Target, tubulin-specific chaperone A from Dimargaritaceae (possibly a single domain): MSLRDLTIKTNTLKRVLNDEQYYLKEAASQRTHIDKLRADGADEYVIRKQVEVLDETLNMLPDSKKRIAKAVEDLKTLMDTHPTTFKGSQELKKAQDVLGSINYDA

Starting binder, a nanobody: QVQLVESGGGLVQAGGSLRLSCAASGSISSFLIMGWYRQAPGKQRELVAAIFRYGGTLYADSVKGRFTLSRDNAKNTVYLQMNSLKPEDTAVYYCNVYSSGSYWGQGTQVTVSS

A model of the two together, with the target as the first chain:
């Protein structure tokens, strides 16, 4: 196994983490928009359509969690099966940094 | 209907810690988004931390690594652990639950002195 394989799996994890953050930020923004529409007295139909958009965004989260879990498993497996292969490398340091940044929900 | 009561605010020196609590009087098991917002004088209310129904947490960039959101479903309570506090964290902190509508607490003042 090569440093290239370590880099690929690290970048895969970074990408799926960024995707989740994108959906979470979108959901927060969509929620704020709905609150404003209600405060402004917007038509119920308009509000309902925006709630549907928020629900669609939230429905991406279960799959996003699965993709993160898979990417974490793949990266950890590579590191665990090669405990000295990458020692001292910048690629290992980056992988450890990304794994250390992960917050799991309660 | 959900009613939210915040507690745990106060005055603290920079570098200190506070733990905010938000107790819900109704069920929060069907929430879509829940968390904490804050508003400093003359500024817009901003998201501090949120937890989403299907998992995932979002933190404002300015608080990442210092603040931790958690919940205790048995007590219908959400917590915000705030460590390494800075004067810039001074604000009124509001608990929020979003479900079929938006429910807000009354707010709790956090003041961080240098």
């Amino acid at each position: 196994m090569s440093l290239r394989d370590l880099t690929i799996k690290t970048n895969t994890l970074k990408r799926v983490l960024n995707d989740e953050q994108y959906y979470l930020k979108e959901a927060a923004s969509q929620r704020t928009h709905i609150d404003k529409l209600r405060a402004d007295g917007a038509d119920e139909y308009v509000i309902r359509k925006q709630v549907e958009v928020l629900d669609e965004t939230l429905n991406m989260l279960p799959d996003s969690k699965k993709r993160i879990a898979k990417a974490v498993e793949d990266l950890k497996t590579l590191m665990d099966t090669h405990p000295t292969t990458f020692k001292g490398s910048q690629e290992l340091k980056k992988a450890q940094d990304v794994l250390g940044s992960i917050n799991y929900d309660a | 209907q959900v009613q939210l009561v915040e507690s745990g605010g106060g005055l603290v020196q920079a570098g200190g810690s506070l733990r905010l609590s938000c107790a819900a009087s109704g069920s929060i098991s069907s929430f879509l988004i829940m968390g904490w917002y804050r508003q400093a004088p003359g500024k817009q209310r901003e998201l501090v931390a949120a937890i989403f129904r299907y998992g995932g947490t979002l933190y404002a960039d300015s608080v990442k690594g210092r603040f931790t959101l958690s919940r205790d479903n048995a007590k219908n309570t959400v917590y915000l652990q705030m460590n390494s506090l800075k004067p810039e964290d001074t604000a009124v902190y509001y608990c929020n639950v979003y479900s079929s509508g938006s429910y807000w607490g009354q707010g709790t003042q956090v003041t961080v002195s240098s």

The site is mostly helical. Target L24, A27, L54, L58 and L61 offer a hydrophobic surface, with Q21, R31 and R38 as polar neighbors and the C-terminal tail close by. Numbering runs sequentially along each chain, not by an antibody scheme, and mutations are always in the binder. Nothing here is measured in a lab: structures and effects alike come from computation.

## Step 1: Y54N/N96D/Y98R

Binder Y54 rests on target L58, L61 and P62, N96 hydrogen-bonds to target R31, and Y98 lies against target R31 and L54. Does Y54N/N96D/Y98R give better predicted affinity than the starting design?

No, poorer. The variant cannot be placed reliably, perhaps because it loses two rings and brings a positive charge toward target R31.

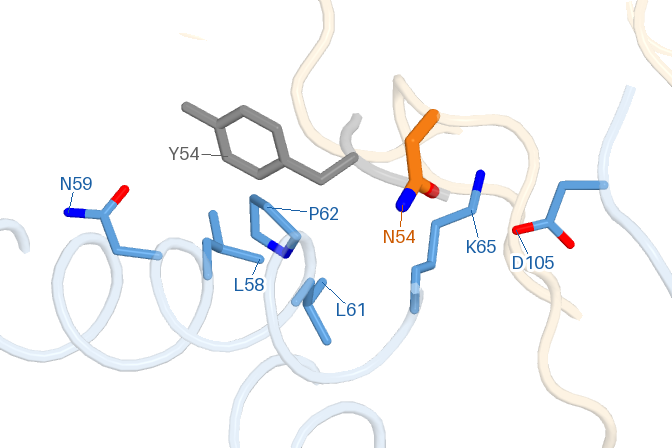
Y54N, overlaid on the earlier pose near target L58, L61 and P62, with the old side chain gray, the new orange and the target blue. Throughout, dashed lines are the polar contacts of just the one model drawn; the discussion ignores those that don't recur across predictions.

## Step 2: G55K/L58T

Binder G55 grazes target K65 and D105, while binder L58 leans on target L24 and K25. Is G55K/L58T a predicted gain in affinity?

No, a loss, again without a trustworthy pose. Threonine may be too small and polar to replace the leucine, or lysine may be repelled by target K65.

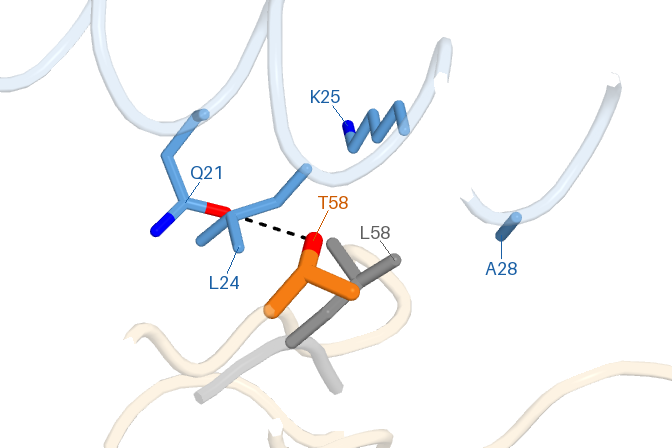
L58T beside target Q21, L24, K25 and A28.

## Step 3: I33Y/S100T

Binder I33 touches target R31, and the backbone of S100 hydrogen-bonds to target R38. Is I33Y/S100T bad news for modelled binding?

Yes, it is. No convincing complex emerges, so crowding by the larger tyrosine is only a guess.

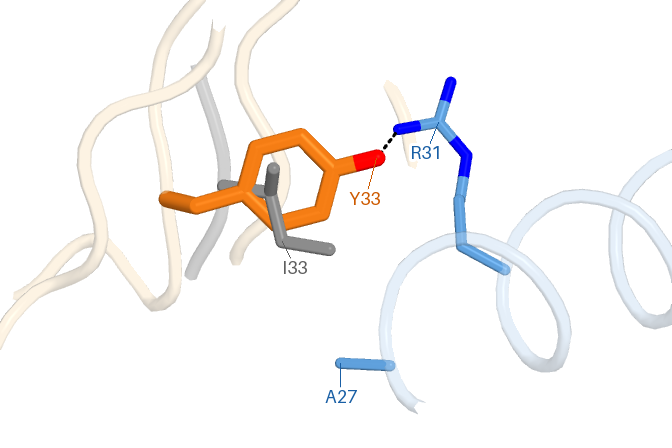
I33Y beside target A27 and R31.

## Step 4: I51V/Y98F

Binder I51 meets target D105 in the tail, and Y98 sits on target R31 and L54. Does I51V/Y98F improve predicted affinity?

Yes, greatly, and it becomes the running best. V51 meets target A106, while F98 keeps the tyrosine's partners and adds target I34 and D35. Binder I33 also reaches target L54. Shedding the hydroxyl may let the ring settle into a largely hydrophobic spot, though the two mutations share the credit.

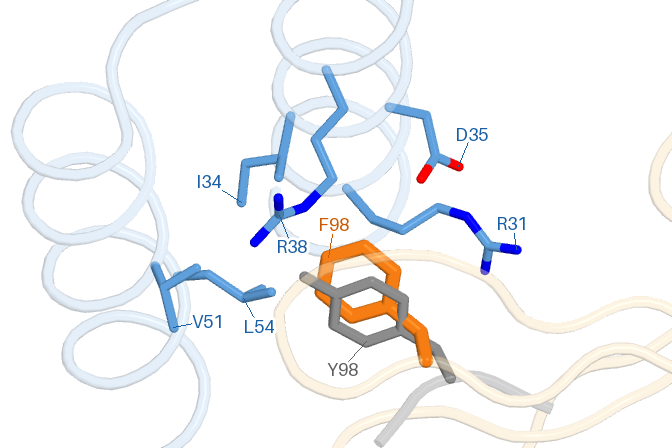
Y98F among target R31, I34, D35 and L54.

## Step 5: L32N/I33L/G55P

Binder L32 covers target L54 and L58, I33 touches target R31 and L54, and G55 skims target L24, L61 and K65. Is L32N/I33L/G55P expected to raise affinity?

No, it lowers it sharply. N32 keeps both neighbors, L33 loses target L54, and P55 presses on target K65. A polar amide probably suits the leucines poorly, and proline may strain the loop.

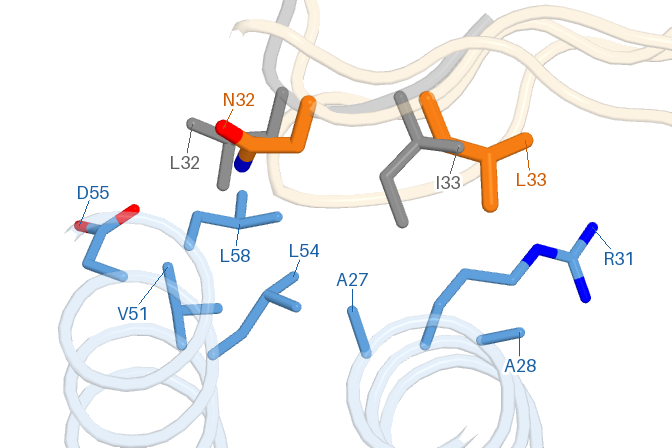
L32N/I33L near target R31, L54 and L58.

## Step 6: T57N/S100D/G101R

Binder T57 makes a backbone hydrogen bond to target Q21 and touches target D105 and A106. S100 hydrogen-bonds to target R38, and G101 brushes target D35 and R38. Does T57N/S100D/G101R harm predicted binding?

No, it helps, and this is the new running best. N57 keeps the Q21 bond and adds hydrogen bonds to the backbone of target Y104 and A106. D100 forms a salt bridge with target R38, and R101 lies against that same arginine. Binder G56 and Y59 also engage the tail. These gains seem to outweigh two like-charge pairings, D100 near target E44 and R101 near target R38.

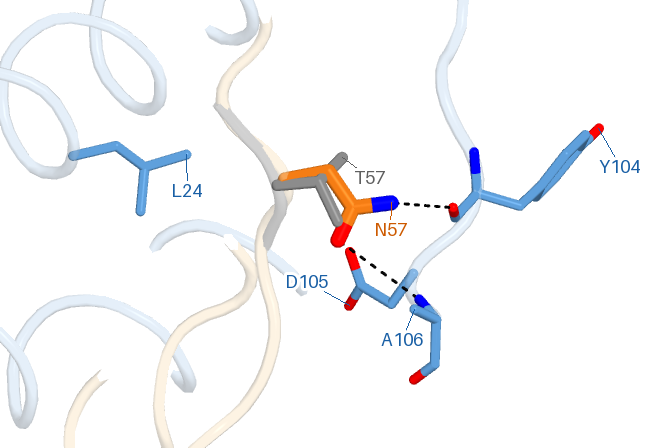
T57N beside target Y104, D105 and A106.

## Step 7: F52L/S99L/S102T

Binder F52 spans target L24, A27 and L58, S99 hardly reaches target V51, and S102 hydrogen-bonds to target D35. Does F52L/S99L/S102T beat the running best in predicted affinity?

No, it falls short. L52 retains only target L58, and L99 adds little. T102 gains a hydrogen bond to target R31, but binder Y37 loses its hold there. Leucine probably covers too little of the hydrophobic patch.

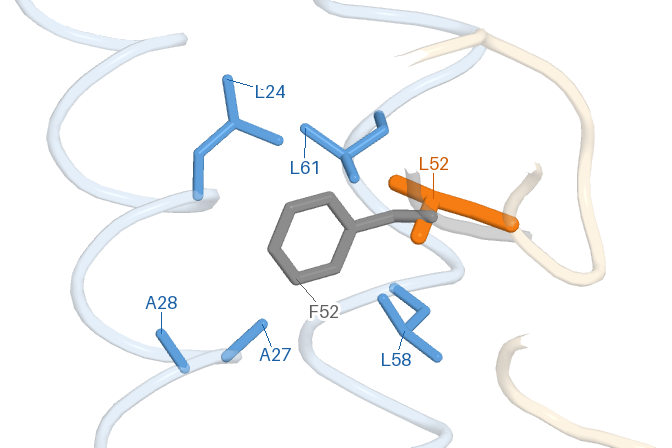
F52L facing target L24, A27 and L58.

## Step 8: F52M/G55R/G56R

Binder F52 fills that patch, G55 has only glancing contacts, and the backbone of G56 hydrogen-bonds to target D105. Is F52M/G55R/G56R a predicted gain?

No, a large loss. M52 keeps the ring's partners and adds target L61, R55 does little, and R56 forms a salt bridge with target E20. Yet the bonds from binder 56 to target D105 and binder N57 to target Q21 vanish, suggesting that the arginines displace the loop.

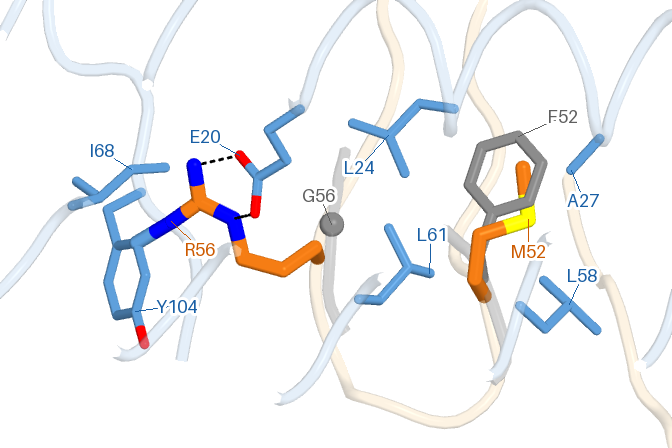
F52M/G56R near target E20, L24, L58 and Y104.

## Step 9: G56H/N57I/Y59L

Binder G56 bonds to target D105, N57 to target Q21, Y104 and A106, and Y59 rests on target N103. Is G56H/N57I/Y59L bad for computed binding?

Yes. H56 finds several partners, including target E20 and L61, but I57 and L59 scarcely touch anything. Isoleucine's side chain cannot hydrogen-bond, and letting go of the tail likely costs more than histidine earns.

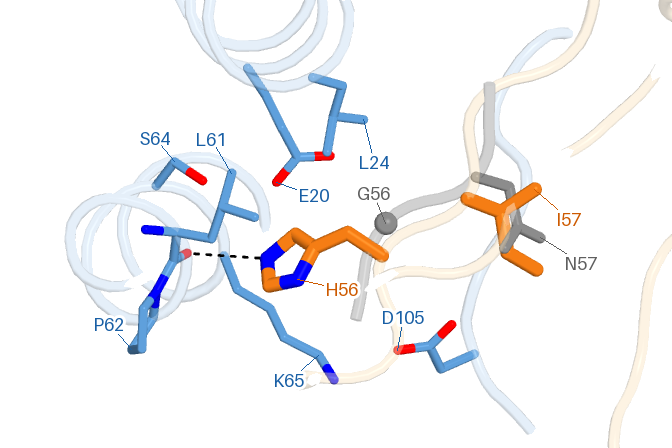
G56H/N57I near target E20, L61, K65 and D105.

## Step 10: L58F/Y59E

Binder L58 sits against target L24 and K25, and Y59 against target N103. Does L58F/Y59E give better predicted affinity?

No, much poorer. F58 has no lasting contact, E59 only grazes target A106, and binder I33, Y37 and V51 lose packing. The ring may not fit the leucine's place, and glutamate may be unwelcome near the acidic tail.

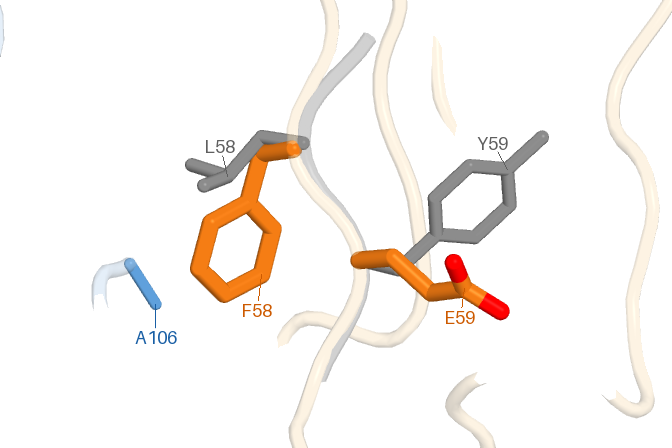
L58F/Y59E near target A106, with the old binder overlaid on the new pose.

## Step 11: R53K/G56P/S102N

Binder R53 lightly touches target D55, L58 and L61, while G56 bonds to target D105 and S102 to target D35. Is R53K/G56P/S102N expected to increase affinity?

No, it reduces it. K53 makes a salt bridge with target D55, and N102 bonds to target R31 and D35, though no longer through its backbone. P56 moves against target L61 and K65. Proline has no backbone NH to donate, which could explain the lost link to D105.

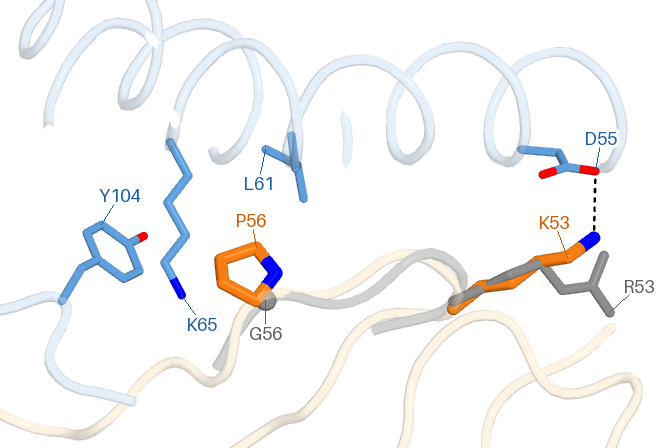
G56P/R53K near target D55, L61 and K65, with the old binder overlaid on the new pose.

## Step 12: N57T/F98Y/R101G

Binder N57 holds the tail, F98 contacts target R31, I34 and L54, and R101 flanks target R38. Does restoring the starting residues with N57T/F98Y/R101G hurt predicted binding?

Yes, badly. T57 keeps only the bond to target Q21, Y98 loses target I34, and G101 nearly leaves R38. Both ends of the interface appear to loosen, so no single reversal can be blamed.

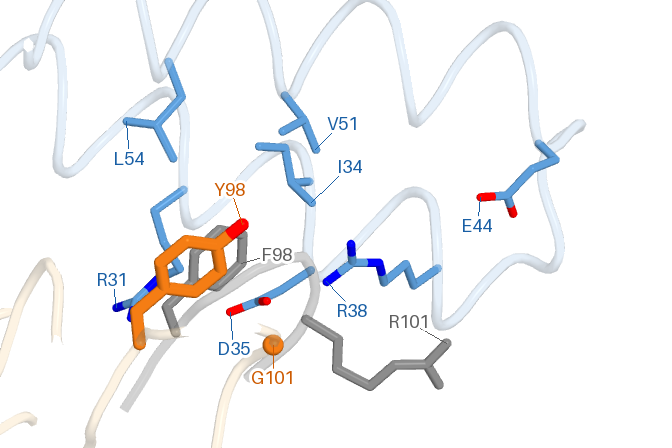
F98Y/R101G near target R31, I34, R38 and L54.

## Step 13: F98E/S99F

Binder F98 nestles among target R31, I34 and L54, and S99 just reaches target V51. Does F98E/S99F outdo the running best in modelled affinity?

No, it does worse. E98 forms salt bridges with target R31 and R38 but gives up I34 and L54, F99 finds no stable partner, and binder Y37 releases R31. Charge pairing apparently does not replace the ring's packing.

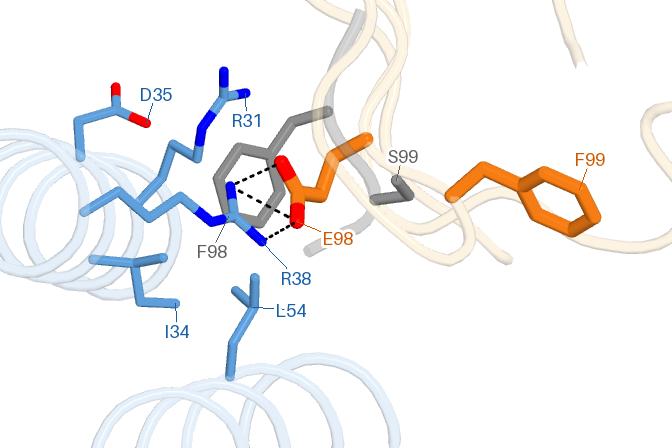
F98E/S99F near target R31, I34, R38 and L54.

## Step 14: F98L/D100S

Binder F98 has those same three partners, and D100 pairs with target R38. Is F98L/D100S a predicted gain in affinity?

No, a steep drop. L98 touches only target R31, and S100 keeps the backbone bond to R38 without the salt bridge. Being hydrophobic may not suffice at 98, although the lost charge could matter as much.

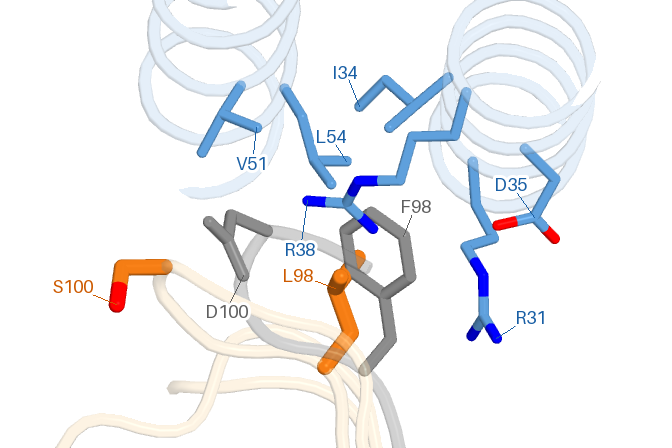
F98L/D100S near target R31, I34, R38 and L54.

## Step 15: R53E/F98Y

Binder R53 hovers near target D55, L58 and L61, and F98 reaches target R31, I34 and L54. Is R53E/F98Y bad news for predicted binding?

Yes. E53 drifts out of contact, plausibly repelled by target D55. Y98 again misses target I34, and binder L32 and I33 lose target L54, as in step 12. The repetition hints that the hydroxyl disturbs packing here.

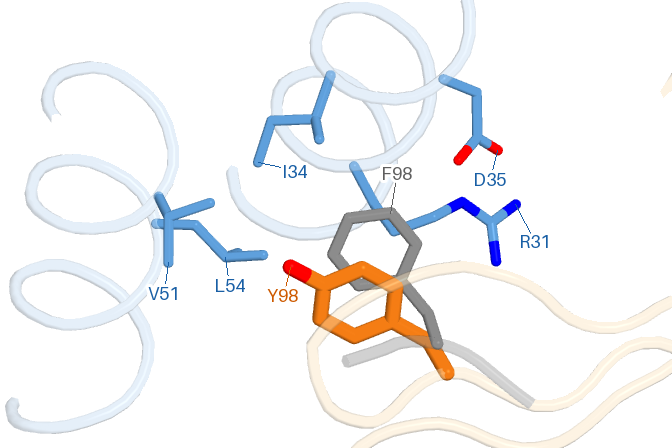
F98Y among target R31, I34 and L54.

## Step 16: L32K/Y59L

Binder L32 lies over target L54 and L58, and Y59 touches target N103. Does L32K/Y59L give better predicted affinity?

No, about equal, so the running best stays. K32 keeps both leucine contacts, presumably through its long carbon chain, and adds a salt bridge with target D55. L59 disengages, so a gain and a loss may be cancelling.

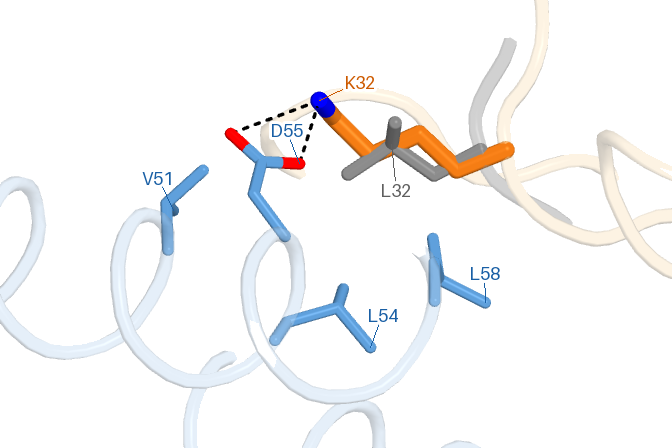
L32K beside target L54, D55 and L58.

## Step 17: V51I/F52M/N57P

Binder V51 touches target A106, F52 covers target L24, A27 and L58, and N57 bonds to target Q21 and the tail. Is V51I/F52M/N57P expected to strengthen binding?

No, it weakens it greatly. M52 keeps the patch and adds target A28, but I51 slips from A106 and P57 makes none of asparagine's hydrogen bonds. Binder G56 and Y59 also lose the tail, whose release is the likeliest cause.

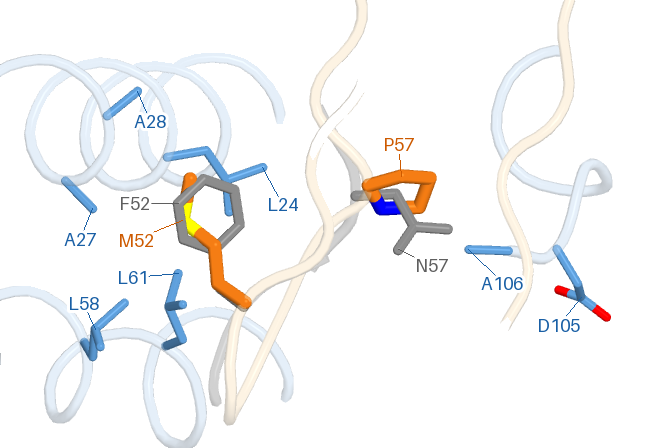
F52M/N57P near target L24, A27, L58 and A106.

## Step 18: F98E/R101D

Binder F98 packs between target R31, I34 and L54, while R101 sits by the like-charged target R38. Does F98E/R101D set predicted binding back?

Yes. E98 repeats its trade of hydrophobic contacts for salt bridges, and D101 hardly meets R38 despite the opposite charge. Complementary charge seems of little use when a side chain falls short of its partner.

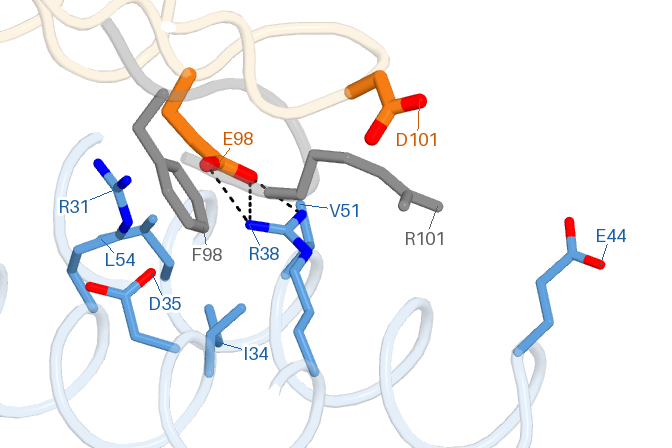
F98E/R101D near target R31, I34, R38 and L54.

## Step 19: F52D/F98L

Binder F52 rests on target L24, A27 and L58, and F98 on target R31, I34 and L54. Does F52D/F98L improve modelled affinity?

No, it is far poorer, with no dependable pose. Both rings are gone, and aspartate would put a charge against a hydrophobic surface.

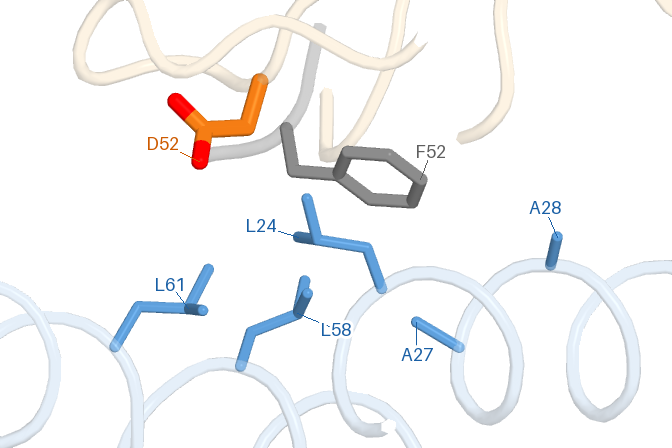
F52D, overlaid on the earlier pose near target L24, A27 and L58.

## What the target wants

The best design overall comes from step 6 and carries I51V/T57N/Y98F/S100D/G101R. Its interface is modelled with confidence, and its predicted binding is far better than the start's.

Final binder: QVQLVESGGGLVQAGGSLRLSCAASGSISSFLIMGWYRQAPGKQRELVAAVFRYGGNLYADSVKGRFTLSRDNAKNTVYLQMNSLKPEDTAVYYCNVFSDRSYWGQGTQVTVSS

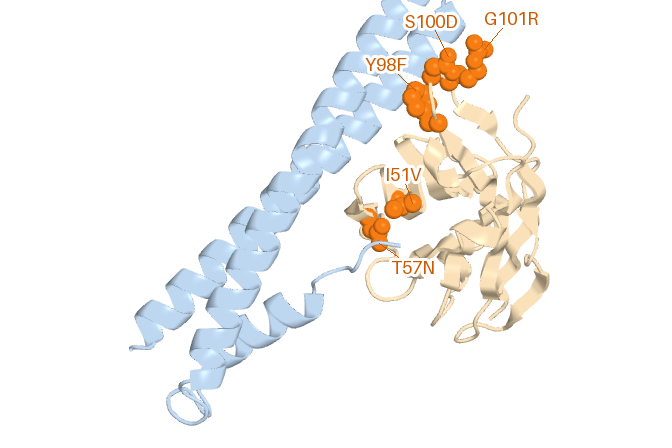
The final complex, target pale blue and binder pale orange, with side chains changed from the start as orange spheres.

The predictions favor a hydrophobic center: binder F52 over target L24, A27 and L58, and F98 against target R31, I34 and L54, supported by binder L32, I33, Y54 and L58. Binder 32 may also accept lysine.

Around that center they favor specific polar links. Binder Y37 and N96 bond to target R31, D100 pairs with target R38 beside binder R101, and S102 bonds to target D35. Binder V51, G56, N57 and Y59 hold the tail, apparently helped by glycine's flexibility and asparagine's amide.

They disfavor variants that replace either phenylalanine, put proline or bulky residues at binder 55 to 57, or gain a salt bridge at the expense of packing or the tail. Because mutations always came in groups, each single-position preference remains an inference.